User: The target is the Immunity protein 35 domain-containing protein from Bacteroides fragilis: METKHLSAKEAMELAVQKREKELSLDVIMESIRERALNGFDYWMTFGVVTEKEEKFLRDNRYRISRFGNGCVQVYWKPKQA

The starting antibody Fv is: VH: QVQLQQSGADLVRPGASVKLSCTASGFTFTKYDMHWVKQRPEQGLEWIGRIDPEDGVTKYAPKFQDKATLTADTSSNTAYLQLSSLTSEDTAVYYCGRDLPFDSWGQGTTLTVSS VL: DIVMTQSQKLMSTSVGDRVSITCKASQIVKNQLAWYQQKPGQSPKPLIYLASNRHTGVPDRFTGSGSGTDFTLTINNVQSDDLADYFCLQDYQYPLTFGAGTKLELK

Model: All structures and binding effects here are model predictions, with no experiment behind them.

User: Numbering runs sequentially along each chain, with H: for heavy, L: for light and no prefix for the target. The first round is L:p.Tyr94Leu, in CDR-L3, where the tyrosine rests against Phe40. What happens?

Model: It comes out behind the starting design in the prediction. The complex cannot be placed reliably, so the new contacts are unknown. Phe40 may prefer a flat ring to a branched side chain.

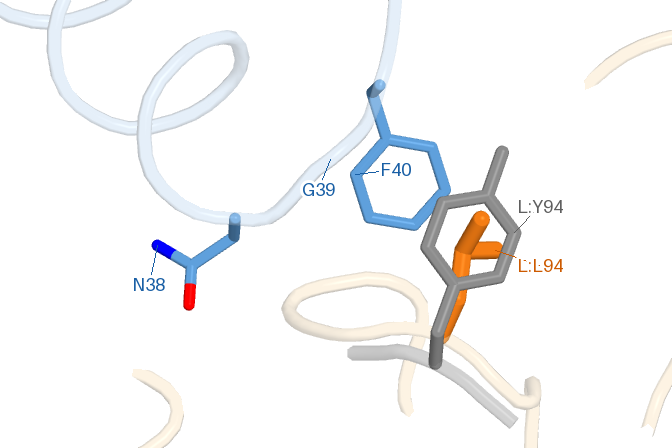
L:p.Tyr94Leu near Asn38, Gly39 and Phe40, with the old side chain gray, the new one orange and target residues blue. Throughout, dashed lines are the polar contacts of just the one model drawn; a bond that most other predictions lack is treated as absent in the text.

User: In CDR-H2, H:Glu54 lies against Lys79 and hydrogen-bonds to the Gln80 backbone. What about H:p.Glu54Asp?

Model: This mutation comes out ahead and enters the working design. Aspartate keeps both interactions and also packs against Gln80. The shorter acid probably fits this loop more snugly.

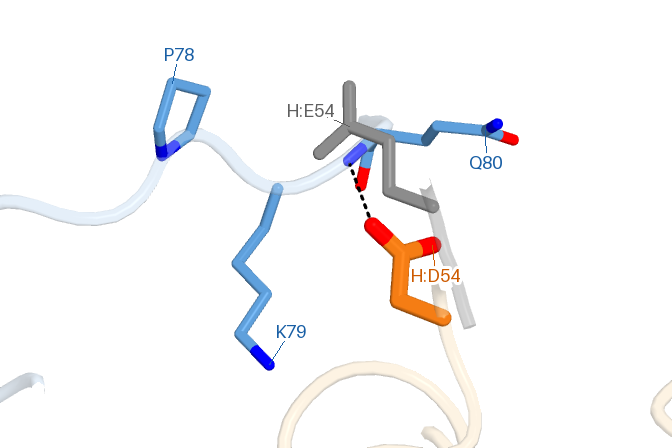
H:p.Glu54Asp beside Pro78, Lys79 and Gln80.

User: H:Asp52, in the same loop, forms salt bridges with Lys77 and Lys79 but sits near the like-charged Asp41. How does H:p.Asp52Val fare?

Model: The prediction puts it far behind, with no dependable binding arrangement. Losing the attraction to the lysines likely outweighs any relief from repulsion.

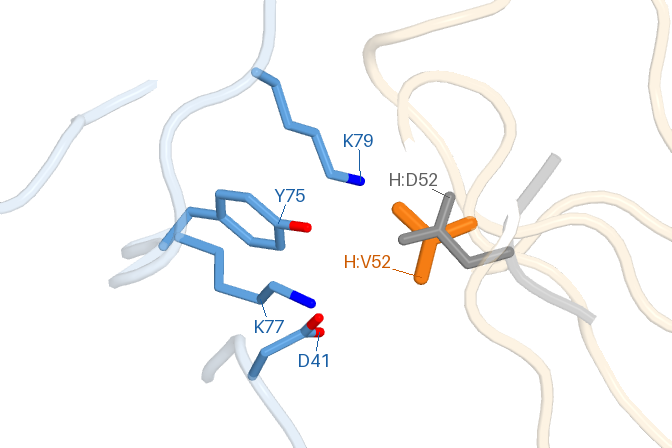
H:p.Asp52Val with Asp41, Tyr75, Lys77 and Lys79.

User: H:p.Asp99Leu replaces a CDR-H3 residue that packs against Tyr42 and hydrogen-bonds to it. What follows?

Model: It comes out level, and the aspartate stays. Leucine makes no lasting contact, but H:Pro101 now meets Met44 and H:Phe102 meets Phe67. That hydrophobic packing may offset the lost bond.

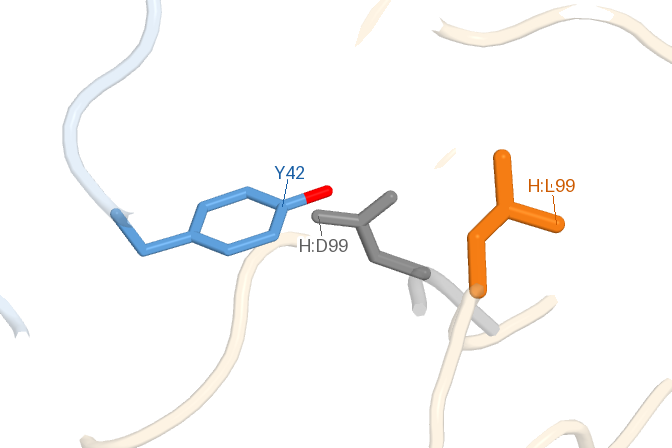
H:p.Asp99Leu near Tyr42.

User: Next door, H:Leu100 sits against Tyr42 and Met44 in the working design. And H:p.Leu100Ile?

Model: That one falls behind. Isoleucine only grazes those residues. It is similarly hydrophobic, so its shape is the likely problem.

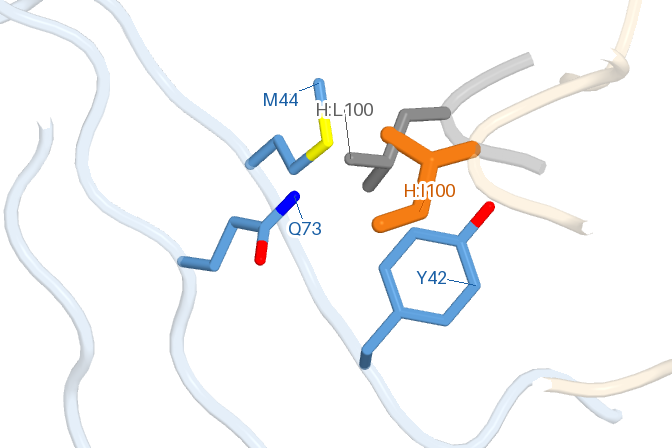
H:p.Leu100Ile with Tyr42, Met44 and Gln73.

User: In CDR-L2, L:Asn53 leans on Phe46. What does L:p.Asn53Tyr do?

Model: It comes out behind. Tyrosine still packs on Phe46, and H:Arg50 gains a salt bridge with Asp41, but L:Tyr49 loses its hydrogen bond to Asn69. The larger side chain may shift the fit.

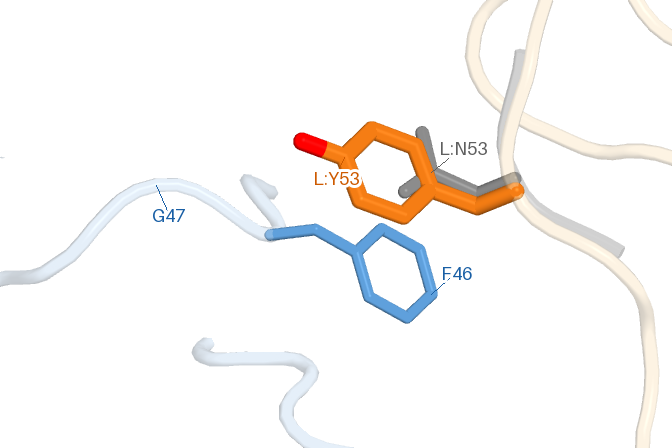
L:p.Asn53Tyr beside Phe46 and Gly47.

User: What if that same Phe46 contact is changed by L:p.Asn53Leu?

Model: The design drops far behind, and its position on the target is uncertain. This partly suggests a need for polarity, since leucine is near asparagine in size but has no polar group.

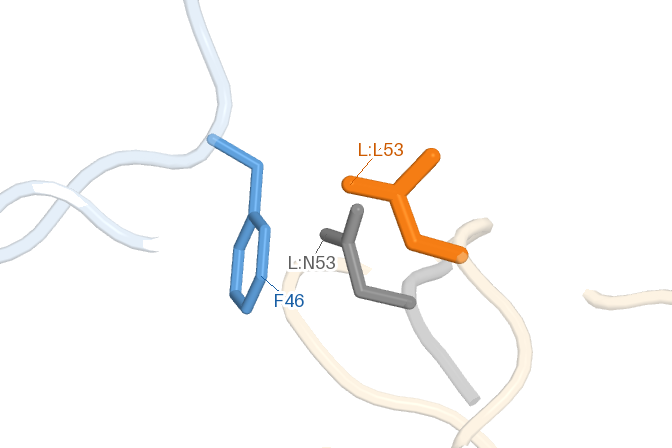
L:p.Asn53Leu beside Phe46.

User: L:Tyr94 now lies against both Gly39 and Phe40. How about L:p.Tyr94Ile?

Model: It lands far behind in the prediction, without a trustworthy docking. As with leucine, hydrophobicity alone seems a poor substitute for the ring.

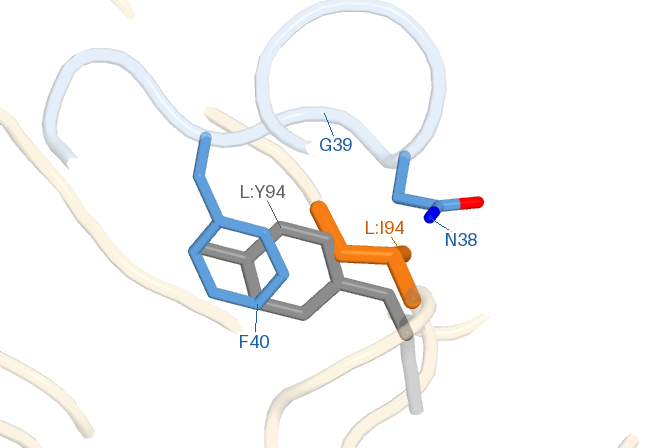
L:p.Tyr94Ile near Asn38, Gly39 and Phe40.

User: H:p.Lys31Glu reverses a charge in CDR-H1, where the lysine just brushes Lys79. What is the result?

Model: It comes out ahead and joins the working design. Glutamate has no persistent target contact, so contacts do not explain the gain. Longer-range attraction to the lysine-rich loop is one possibility.

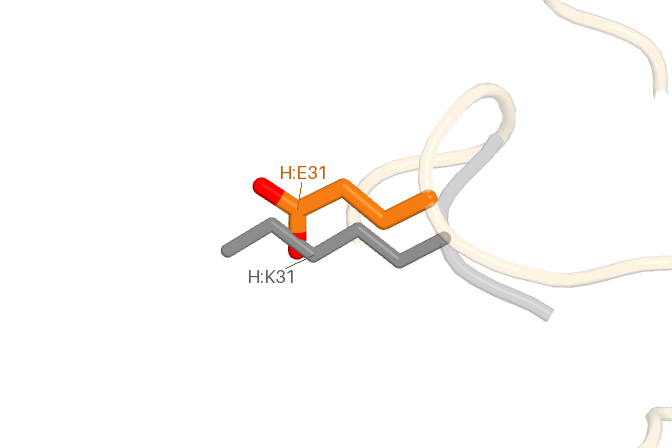
H:p.Lys31Glu, with no target residue close enough to be drawn.

User: L:His55, in CDR-L2, makes no stable contact with the target. What comes of L:p.His55Asp?

Model: The prediction places it ahead, so it is carried forward. Aspartate hydrogen-bonds to Asn69, while L:Tyr49 gives up its own bond there. H:Tyr32 and H:Leu100 gain packing on Phe67, as does L:Lys30 on Glu34, and L:Tyr94 leaves Gly39. Both the new bond and this resettling may contribute.

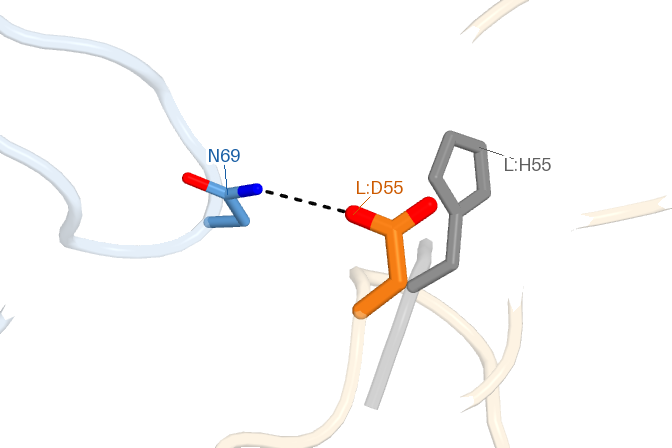
L:p.His55Asp beside Asn69.

User: Back at L:Asn53, still against Phe46, how does L:p.Asn53His compare?

Model: It comes out behind, although histidine keeps that contact. The contacts give no clear reason. Taken with tyrosine and leucine, it suggests that this position wants something both small and polar.

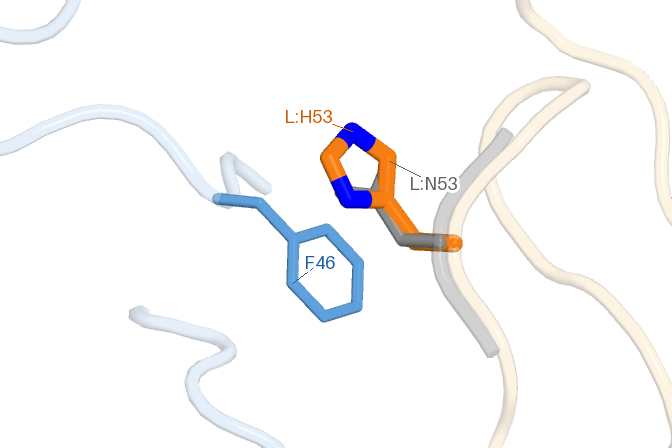
L:p.Asn53His beside Phe46.

User: And L:p.Tyr94His, where tyrosine rests on Phe40?

Model: The two finish about even, and tyrosine is retained. Histidine also packs on Phe40, while H:Arg50 gains a hydrogen bond to the Gly39 backbone and moves away from the like-charged Lys77. A flat aromatic ring appears to supply what leucine and isoleucine lack.

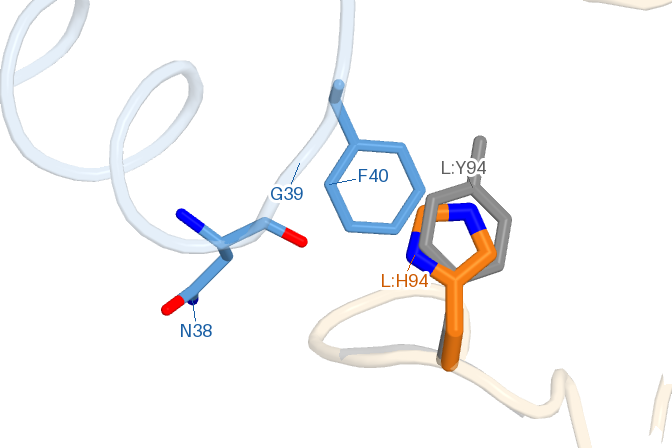
L:p.Tyr94His near Asn38, Gly39 and Phe40.

User: H:Asp52 still bridges Lys77 and Lys79, close to Asp41. Where does H:p.Asp52Thr land?

Model: Far behind the working design. Threonine loses the salt bridges and only skims Asp41. H:Thr30 and H:Asp54 lose contacts with Lys79, and H:Arg50 moves off Lys77. New hydrogen bonds from the H:Glu31 backbone to Arg63 and from L:Asp91 to Tyr42, plus L:Tyr94 packing on Gly39, do not compensate. As with valine, the missing negative charge is the likely cause.

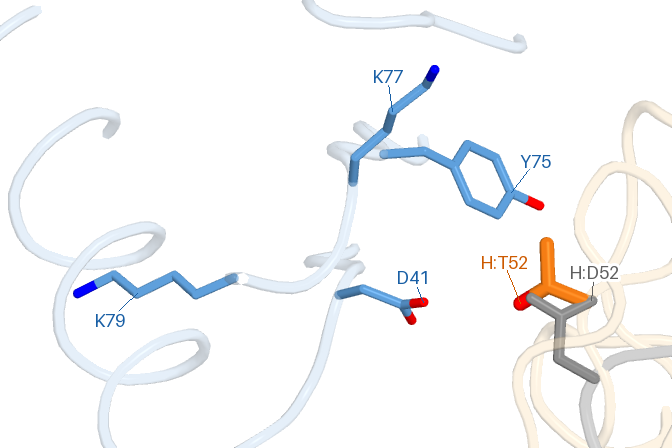
H:p.Asp52Thr with Asp41, Tyr75, Lys77 and Lys79.

User: In CDR-L1, L:Gln32 makes glancing contact with Arg35. What about L:p.Gln32Asn?

Model: The prediction is essentially unchanged, so glutamine stays. Asparagine touches Arg35 just as lightly, suggesting that neither amide contributes much.

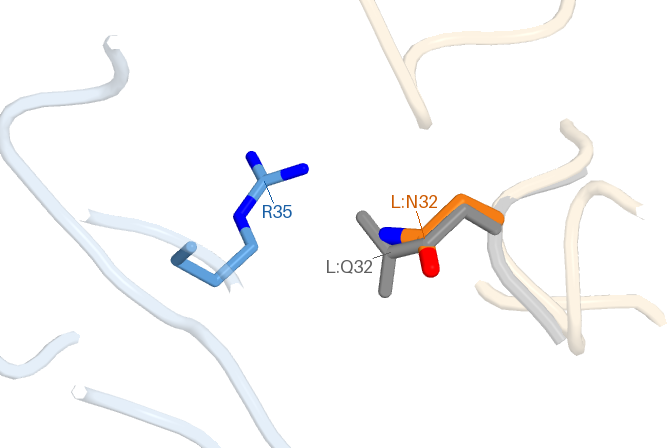
L:p.Gln32Asn near Arg35.

User: H:Leu100 now packs against Phe67. How does H:p.Leu100Pro do?

Model: It comes out level and is not adopted. Proline packs against Met44 and Gln73 instead. It seems to trade one snug contact for another, where isoleucine only loosened the packing.

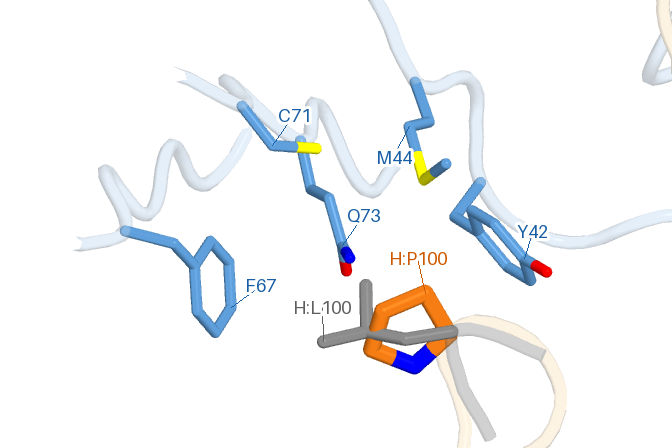
H:p.Leu100Pro with Tyr42, Met44, Phe67, Cys71 and Gln73.

User: Which design is best overall?

Model: The working design with H:p.Lys31Glu, H:p.Glu54Asp and L:p.His55Asp comes out far ahead of the start, with moderate confidence in its predicted interface.

Its sequence is: VH: QVQLQQSGADLVRPGASVKLSCTASGFTFTEYDMHWVKQRPEQGLEWIGRIDPDDGVTKYAPKFQDKATLTADTSSNTAYLQLSSLTSEDTAVYYCGRDLPFDSWGQGTTLTVSS VL: DIVMTQSQKLMSTSVGDRVSITCKASQIVKNQLAWYQQKPGQSPKPLIYLASNRDTGVPDRFTGSGSGTDFTLTINNVQSDDLADYFCLQDYQYPLTFGAGTKLELK

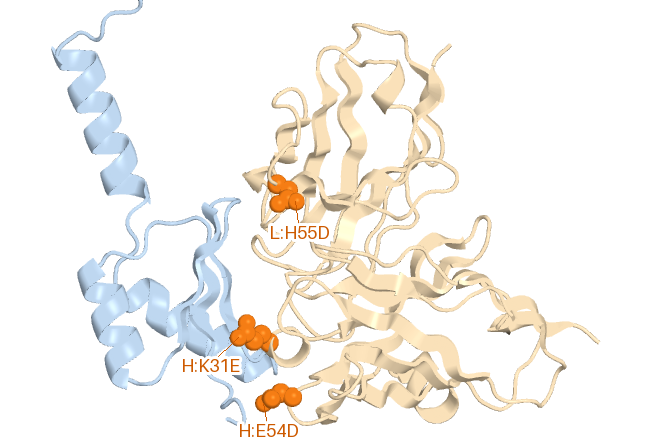
The final complex, with the target pale blue, the binder pale orange and side chains that differ from the start as orange spheres.

User: What does this target want from a binder?

Model: The predictions favor acids facing Lys77, Lys79 and Gln80: H:Asp52 above all, a short aspartate at H:54, and glutamate over lysine at H:31. They also favor an aromatic ring at L:94 against Phe40, asparagine at L:53 beside Phe46, and aspartate at L:55 for Asn69. Leucine or proline suits H:100, while H:99 and L:32 each tolerate the substitution tried.

Other modelled contacts go untested by mutation, including H:Asp55 with Lys77, L:Lys30 and L:Tyr92 with Glu34, and L:Tyr49 and L:Leu50 with Met44 and Phe46.

The predictions argue against removing the charge at H:52, branched aliphatic side chains at L:94, larger or purely hydrophobic ones at L:53, and isoleucine at H:100.